One arginine stands out on the target surface described here. Leaving histidines aside, it is the only positively charged residue in a site that also holds six acidic ones, along with two tyrosines and a run of glycines. A binder therefore meets a mostly negative surface with one positive spot and some aromatic patches. The target is a DUF2188 domain-containing protein from Amycolatopsis, and the sequence shown may be only one domain of it.

Target sequence: MAEGDVHTYYEDGLWKNRVEGGRRASNTSPRRVDAVLAGRQIARKRRVGHFVHTPEGEVETERDFRPRRTER

The arginine is Arg18. The acidic residues are Glu11, Asp12, Glu20, Glu56, Glu58 and Glu62. The binder is a nanobody, a single antibody domain that reaches its target mainly through three loops, CDR1, CDR2 and CDR3. Numbers run sequentially along each chain, not by an antibody numbering scheme.

Starting nanobody: DVQLVESGGGLVQAGGSLRVSCAASGRTLRIHIVGWFRQAPGKEREFVAAIRALFGDTYYADSVKGRFTISRDSAKNTVYLQMNSLKPEDTAVYYCAALNSILKKGLRNPDNYNYWGQGTQVTVSS

Here is the predicted structure of the unmutated complex.
Amino acid sequence: MAEGDVHTYYEDGLWKNRVEGGRRASNTSPRRVDAVLAGRQIARKRRVGHFVHTPEGEVETERDFRPRRTER
Amino acid sequence: DVQLVESGGGLVQAGGSLRVSCAASGRTLRIHIVGWFRQAPGKEREFVAAIRALFGDTYYADSVKGRFTISRDSAKNTVYLQMNSLKPEDTAVYYCAALNSILKKGLRNPDNYNYWGQGTQVTVSS
């Protein structure tokens, strides 16, 4: 599964969501809470990870929406 | 920790081409930006090129635009700098460096980089 995880980060005055390997942001917002919510929805629909970055650009939080493999 | 190893340096005539490589190993999952810097004797280390590894965005110093191309391979642990139309003023030790931050702000500033290779010499003769 080579799906790129979703990253929410602050750059150029806007909070952005971008999929790994994507050439441009999937969406942007002036408010962090809106961008985080949008990024979570994208990651949930795609069943991938969601990373939220600090204003300094380092990873702050991670959520994983990949299907969990249960014990047999 | 991350370890960076440059290779591919050498002697080349002006107008020629050379490709240098930066192989990353160790805890590379948090490496978001890989940059190339160079330092000629008696000069400060200067920015050459960078790539946002997860996204593929590229950035170049004005002095190398149109001549140099930064890229990464499909394995995502090696970054290349293809240097074409080389000039004597391109002579320097070339260093690769890595950043934990995903942000392009400050990627041209060597002081922001977390990890450094030991460098590879590139010499361009007349």

Structures and binding effects alike were computed by models, not measured, and whether any of these designs binds in reality is unknown. Each mutant below was built on the incumbent, the best design up to that point, and replaced it only if it was predicted to do better.

## Phenylalanine 55 to lysine

Phe55 sat in CDR2, where its ring packed on the target's His7, Tyr9, Arg18 and Glu20. The mutation put a long, positively charged chain in its place. The mutant was predicted to destabilize the complex severely, so the starting design stayed the incumbent. The model did not settle on a reliable placement for Lys55, so no new contacts can be read. A likely reason is that lysine gave up the aromatic surface and brought a positive charge towards Arg18.

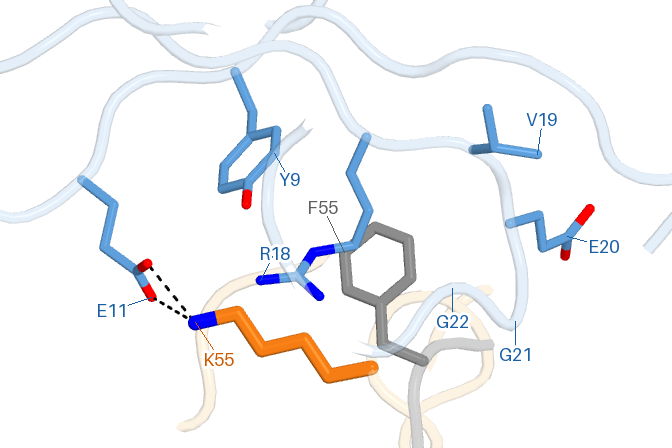
Phenylalanine 55 to lysine, with the old side chain in gray, the new one in orange and target residues including Tyr9, Arg18 and Glu20 in blue. In every panel, a dashed line is a polar contact in that particular model; the text goes by what most predictions agree on, which may be fewer bonds.

## Asparagine 100 to arginine

Asn100, in CDR3, packed against the target's Glu58. The mutation replaced a neutral polar side chain with a longer, positively charged one. This mutant was predicted to stabilize the complex, and it became the incumbent. Arg100 kept the packing on Glu58 and added a salt bridge to it, while nearby Leu103 lost its packing on Tyr9. The gain probably came from pairing opposite charges where asparagine had none to offer.

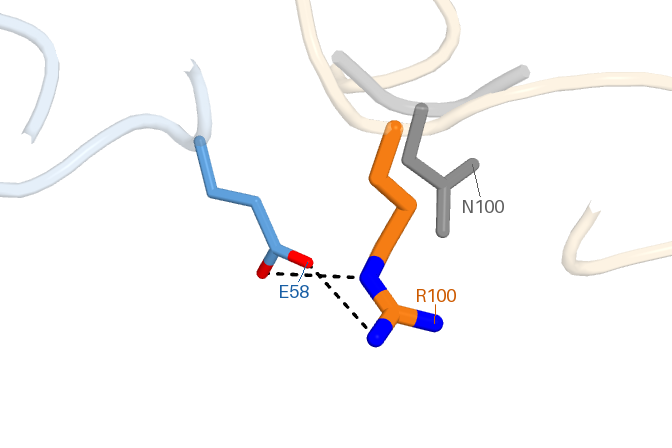
Asparagine 100 to arginine, beside the target's Glu58.

## Arginine 30 to glycine, with serine 101 to lysine

This mutant carried two mutations. In CDR1, Arg30 packed on the target's Val59 and formed a salt bridge with Glu62; glycine would remove that side chain. In CDR3, the side chain of Ser101 hydrogen-bonded to the backbone of Glu56 and packed on Gly57; lysine would be longer and charged. The modelled interaction became far weaker, and the incumbent stayed. Neither new residue had a dependable modelled position. Losing the arginine's charge and crowding the serine's small space could both have contributed, but the pair cannot be separated here.

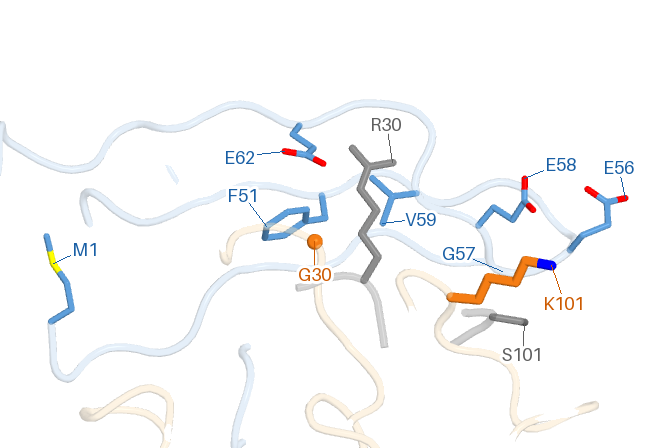
Arginine 30 to glycine and serine 101 to lysine, with target residues including Glu56, Gly57, Val59 and Glu62.

## Leucine 29 to arginine, with aspartate 57 to valine

Leu29, in CDR1, packed on the target's Met1, and its mutation introduced a positive charge. Asp57, in CDR2, held a salt bridge with Arg18, and its mutation removed a negative one. Together they were predicted to destabilize the complex by a wide margin, leaving the incumbent unchanged. Arg29 did find a salt bridge with the target's Asp5 and packed on Phe51, though it also lay near the like charge of Arg66. Val57 made no lasting target contact, and Leu54 lost its backbone hydrogen bond with Gly21. The new salt bridge evidently did not make up for the rest; the loss of the partner for Arg18 is a plausible cause, though not one this pair can prove.

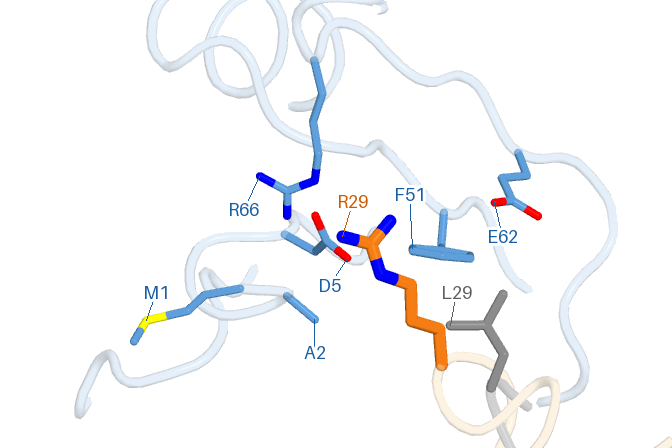
Leucine 29 to arginine, with target residues including Met1, Asp5, Phe51 and Arg66.

## Aspartate 57 to isoleucine

Here position 57 was changed alone. Asp57 still held its salt bridge with the target's Arg18, and isoleucine offered a greasy, uncharged side chain instead. The predicted loss was again large, and the incumbent kept its place. No trustworthy pose emerged for Ile57. Since this mutation stood by itself, the result supports the idea that the site needs a negative charge opposite Arg18.

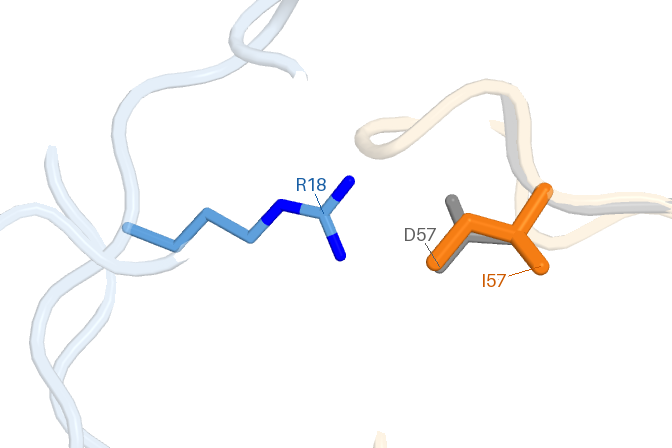
Aspartate 57 to isoleucine, laid onto the earlier design's pose, near the target's Arg18.

## Phenylalanine 55 to isoleucine, with serine 101 to tyrosine

Phe55 packed on the target's His7, Tyr9, Arg18 and Glu20; isoleucine would keep the greasiness but not the ring. Ser101 hydrogen-bonded to the backbone of Glu56 and packed on Gly57; tyrosine would bring a large ring to that small spot. The double mutant was modelled as a much weaker binder, and the incumbent remained. Neither replacement could be placed with confidence. Loss of aromatic surface at 55 and excess bulk at 101 are both reasonable suspects, and the shares of each are unknown.

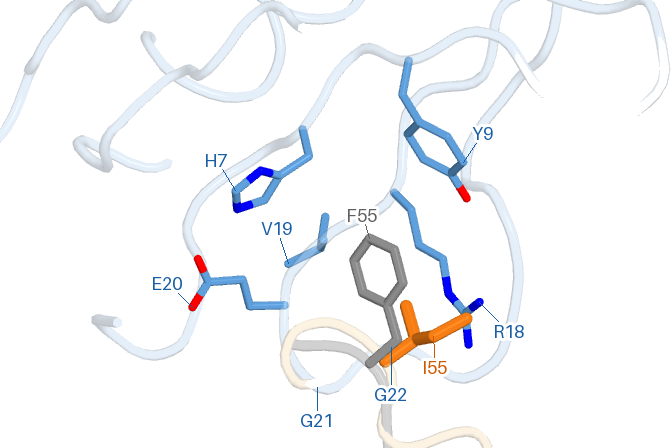
Phenylalanine 55 to isoleucine, laid onto the earlier design's pose, with target residues including His7, Tyr9, Arg18 and Glu20.

## Histidine 32 to tryptophan

His32, in CDR1, packed on the target's His53. The mutation exchanged its modest ring for the largest natural side chain. The complex was predicted to be strongly destabilized, and the incumbent stood. Trp32 held no steady contact with the target. Elsewhere, Leu103 regained packing on Tyr9, but Phe55 and Ile102 both lost His7, and Arg100 lost its packing on Glu58. Tryptophan was probably too bulky for this position.

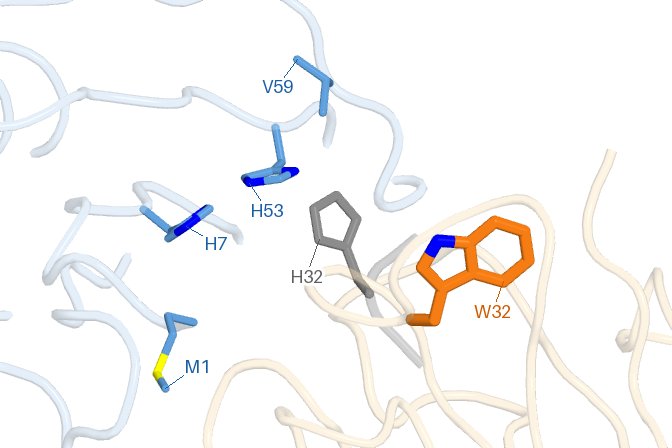
Histidine 32 to tryptophan, with the target's Met1, His7, His53 and Val59.

## Arginine 52 to proline

Arg52, in CDR2, made a salt bridge with the target's Glu11, although it also lay close to the like charge of Arg18. Proline would remove both the attraction and the repulsion. The modelled interaction grew far weaker, so the incumbent was kept. The position of Pro52 was too uncertain to interpret. The lost pairing with Glu11 probably mattered more than any relief from Arg18, though proline's rigidity may also have disturbed the loop.

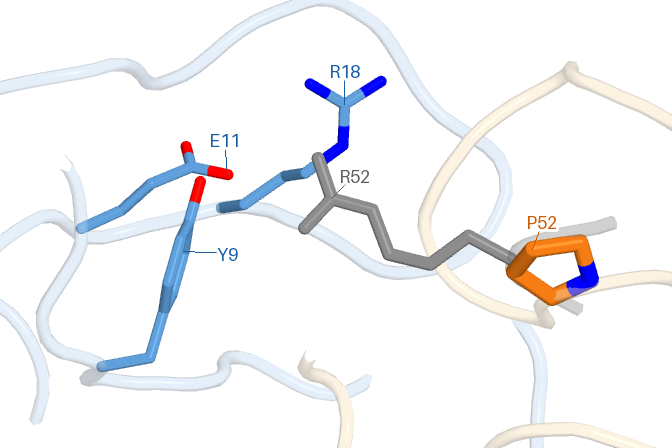
Arginine 52 to proline, with the target's Tyr9, Glu11 and Arg18.

## Lysine 104 to arginine

Lys104, in CDR3, packed on the target's Glu11, formed a salt bridge with Asp12, and used its backbone for a hydrogen bond to Glu11. The mutation swapped one positively charged side chain for another. The predicted effect was essentially neutral, and the incumbent was retained. Arg104 kept all of those contacts and added a salt bridge with Glu11, but it also came near the like charge of the target's Lys16. Both side chains supply the positive charge this acidic corner appears to favor, which may be why little changed.

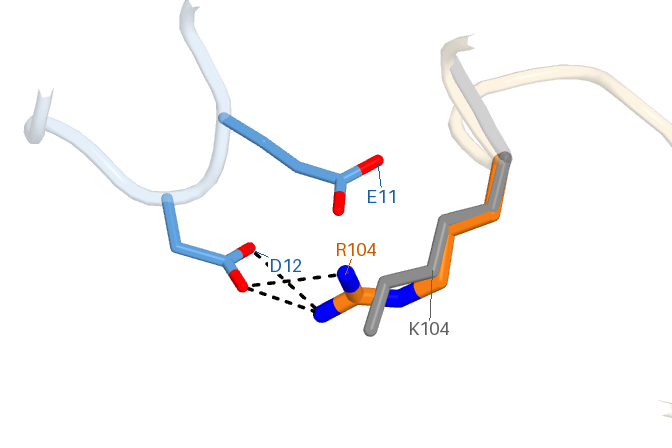
Lysine 104 to arginine, beside the target's Glu11 and Asp12.

## Leucine 103 to serine

Leu103, in CDR3, packed on the target's Glu11, Glu56 and Gly57. Serine would be smaller and polar. This mutant was predicted to destabilize the complex, a clear loss though not among the largest, and the incumbent stayed. Ser103 made only slight contact with Glu56 and Gly57. Arg100 also lost its packing on Glu58, and Lys104 lost its backbone hydrogen bond to Glu11. Serine was probably too small to fill the space leucine had occupied.

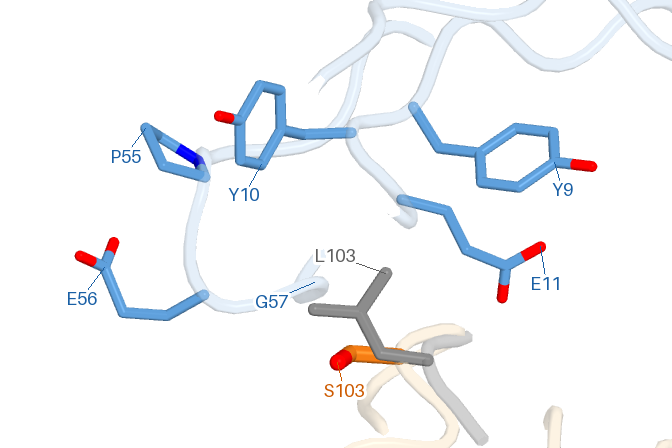
Leucine 103 to serine, with target residues including Tyr9, Glu11, Glu56 and Gly57.

## Leucine 54 to serine

Leu54, in CDR2, packed on the target's Met1 and Glu20, and its backbone shared a hydrogen bond with that of Gly21. The mutation again replaced a greasy side chain with a small polar one. This time the complex was predicted to be stabilized, and the mutant became the incumbent. Ser54 packed on His7, while the hydrogen bond with Gly21 and the packing of Phe55 on Glu20 were no longer seen. In CDR1, Arg30 gained a side-chain hydrogen bond to the backbone of Val59, and His32 gained packing on Val59. These mixed changes do not fully explain the gain; a small polar residue may simply suit the neighborhood of Glu20 better than leucine.

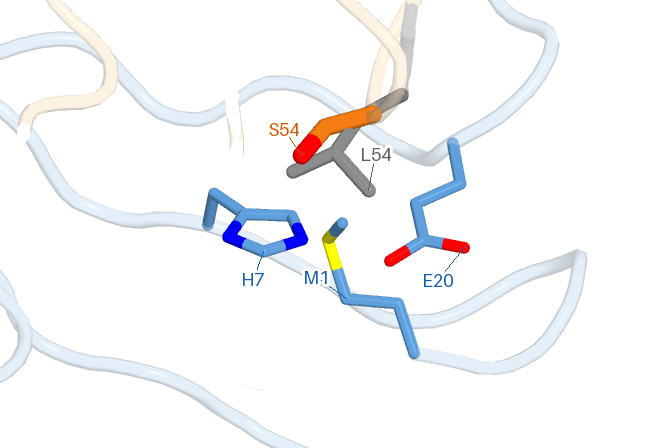
Leucine 54 to serine, with the target's Met1, His7 and Glu20.

## Histidine 32 to phenylalanine, with alanine 53 to arginine

His32 now packed on the target's Met1, His53 and Val59; phenylalanine would be a greasier ring of fairly similar size. Ala53, in CDR2, had no steady target contact, and its mutation added a long positive side chain. The pair was predicted to stabilize the complex and became the incumbent. Phe32 packed on His7, His53 and Val59, whereas Arg53 still had no lasting contact. Ser54 regained packing on Glu20 and the backbone hydrogen bond with Gly21, and Phe55 regained Glu20. Against that, Arg30 lost its hydrogen bond to Val59, and Ile102 its packing on Gly57. The contacts point towards Phe32, but the two mutations were never tested apart.

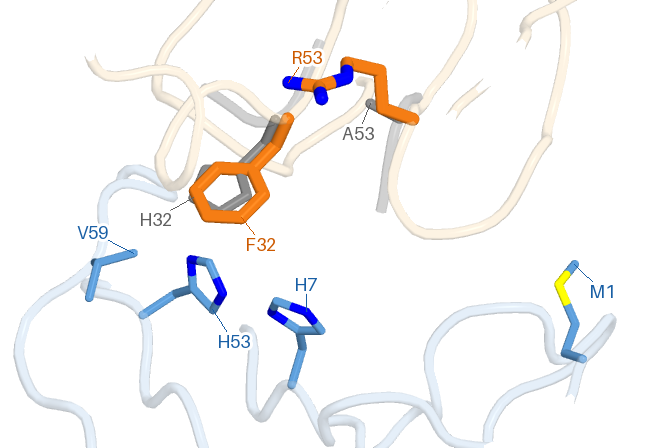
Histidine 32 to phenylalanine and alanine 53 to arginine, with the target's Met1, His7, His53 and Val59.

## Serine 101 to glutamate, with isoleucine 102 to aspartate

Ser101 kept its side-chain hydrogen bond to the backbone of Glu56 and its packing on Gly57. Next to it, Ile102 packed on the target's His7, Tyr9 and His53 and shared a backbone hydrogen bond with Gly57. Both mutations introduced negative charge. The modelled interaction weakened drastically, and the incumbent held. Neither acidic residue could be placed reliably. Repulsion from the nearby Glu56 and Glu58, together with the loss of isoleucine's greasy surface, would fit the result, without dividing the blame.

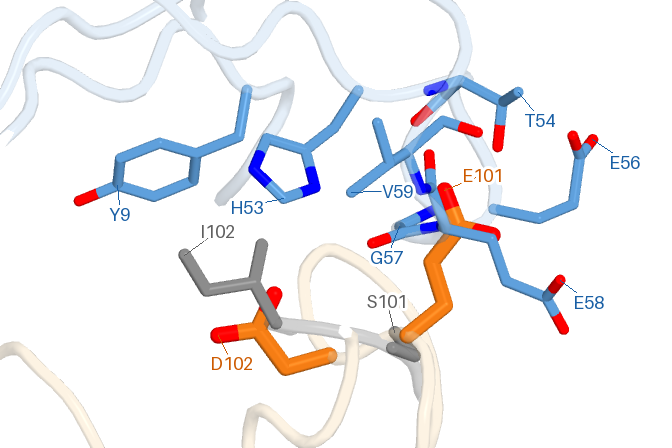
Serine 101 to glutamate and isoleucine 102 to aspartate, laid onto the earlier design's pose, with target residues including Tyr9, His53, Glu56 and Glu58.

## Phenylalanine 32 to isoleucine, with phenylalanine 55 to proline

Both mutations removed a ring. Phe32 packed on the target's His7, His53 and Val59, and Phe55 on His7, Tyr9, Arg18 and Glu20. The double mutant was predicted to destabilize the complex heavily, and the incumbent went unreplaced. The model gave no firm position for either new side chain. Loss of aromatic surface is the common thread, but the pair cannot show which position cost more.

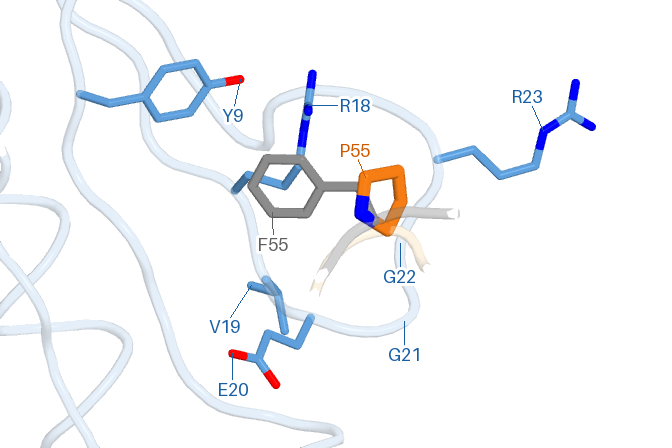
Phenylalanine 55 to proline, with target residues including Tyr9, Arg18, Glu20 and Gly21.

## Phenylalanine 32 to valine, with arginine 100 to isoleucine

Phe32 packed on the target's His7, His53 and Val59, while Arg100 packed on Glu58 and formed a salt bridge with it. Valine would shrink the first side chain, and isoleucine would remove the charge of the second. A large predicted loss followed, so the incumbent stayed. The new residues had no well-defined contacts. A smaller, ringless side chain at 32 and a missing charge opposite Glu58 could each have contributed.

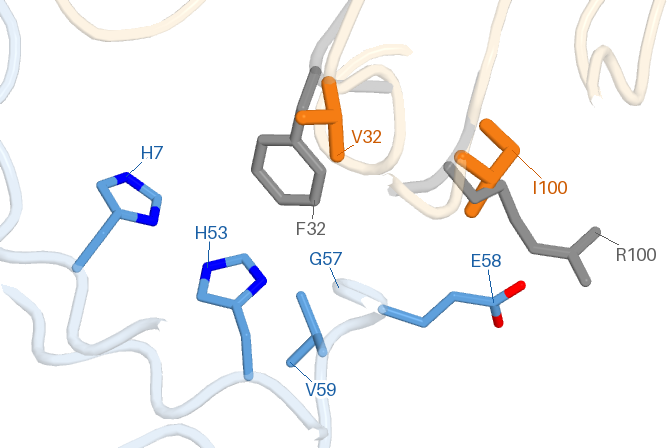
Phenylalanine 32 to valine and arginine 100 to isoleucine, laid onto the earlier design's pose, with target residues including His7, His53, Glu58 and Val59.

## Phenylalanine 55 to threonine

This mutation changed position 55 alone, replacing the ring that packed on the target's His7, Tyr9, Arg18 and Glu20 with a small, partly polar side chain. The complex was predicted to be much less stable, and the incumbent remained. Thr55 packed only on Arg18. Asp57 lost its salt bridge with Arg18 and Leu103 its packing on Tyr9, although Ile102 regained Gly57. Threonine was probably too small, and lacked the aromatic face, to cover what phenylalanine had covered.

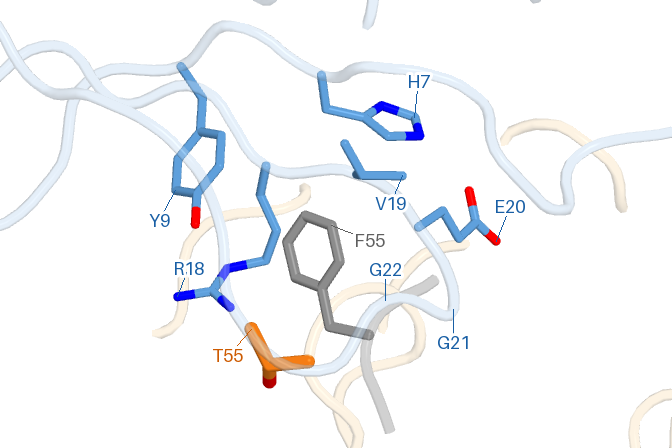
Phenylalanine 55 to threonine, with target residues including His7, Tyr9, Arg18 and Glu20.

## Serine 101 to phenylalanine

Position 101 was now changed alone. Ser101 hydrogen-bonded through its side chain to the backbone of Glu56 and packed on Gly57; phenylalanine would be much larger and unable to form that bond. The modelled interaction became far weaker, and the incumbent was unchanged. Phe101 packed on Gly57 and Glu58, but the binder shifted on the target, and Arg100 lost both its packing on Glu58 and its salt bridge. The ring was probably too large for the space the serine had filled.

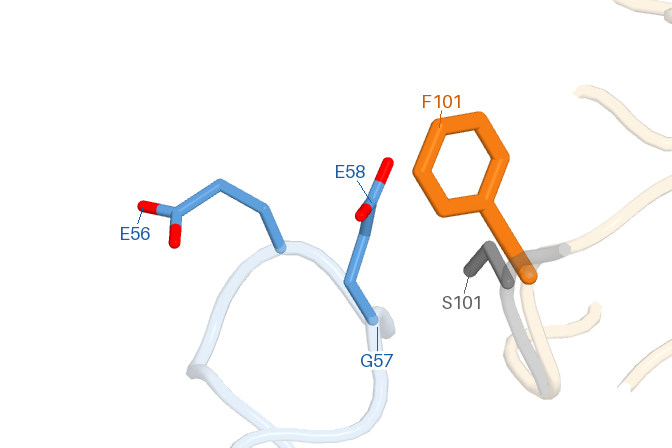
Serine 101 to phenylalanine, with the target's Glu56, Gly57 and Glu58.

## The best design

The overall best was the incumbent carrying phenylalanine 32, arginine 53, serine 54 and arginine 100. It was predicted to bind far more strongly than the starting nanobody, with a confidently modelled interface.

Final nanobody: DVQLVESGGGLVQAGGSLRVSCAASGRTLRIFIVGWFRQAPGKEREFVAAIRRSFGDTYYADSVKGRFTISRDSAKNTVYLQMNSLKPEDTAVYYCAALRSILKKGLRNPDNYNYWGQGTQVTVSS

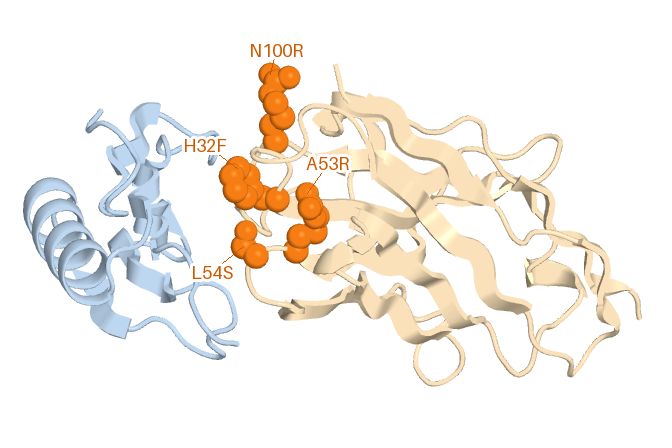
The whole final complex, with the target in pale blue, the binder in pale orange and the side chains that differ from the start as orange spheres.

## What this target wants from a binder

The predictions favor matching charge for charge. Position 57 should be negative to pair with the target's Arg18. Positive side chains suit position 52, facing Glu11, and position 100, facing Glu58. At position 104, near Glu11 and Asp12, lysine and arginine did equally well. Arg30 pairs with Glu62 and is best kept, though it was only tested together with a change at 101.

The predictions also favor an aromatic ring at position 55: lysine and threonine each failed there alone, and isoleucine and proline failed in pairs. Position 32 seems to suit a medium-sized ring. Tryptophan fared badly, while phenylalanine did well alongside arginine 53, whose own share is unknown. Leucine is preferred to serine at 103, yet serine is preferred to leucine at 54, so greasiness is not a general good. Ile102 probably belongs with the greasy contacts, although it was changed only together with its neighbor.

Position 101 calls for something small that can hydrogen-bond, as serine does. Phenylalanine was predicted to do badly there alone, as were lysine, tyrosine and glutamate in company. The main things to avoid are bulk at 101, loss of the ring at 55, loss of the negative charge at 57, and added negative charge near Glu56 and Glu58.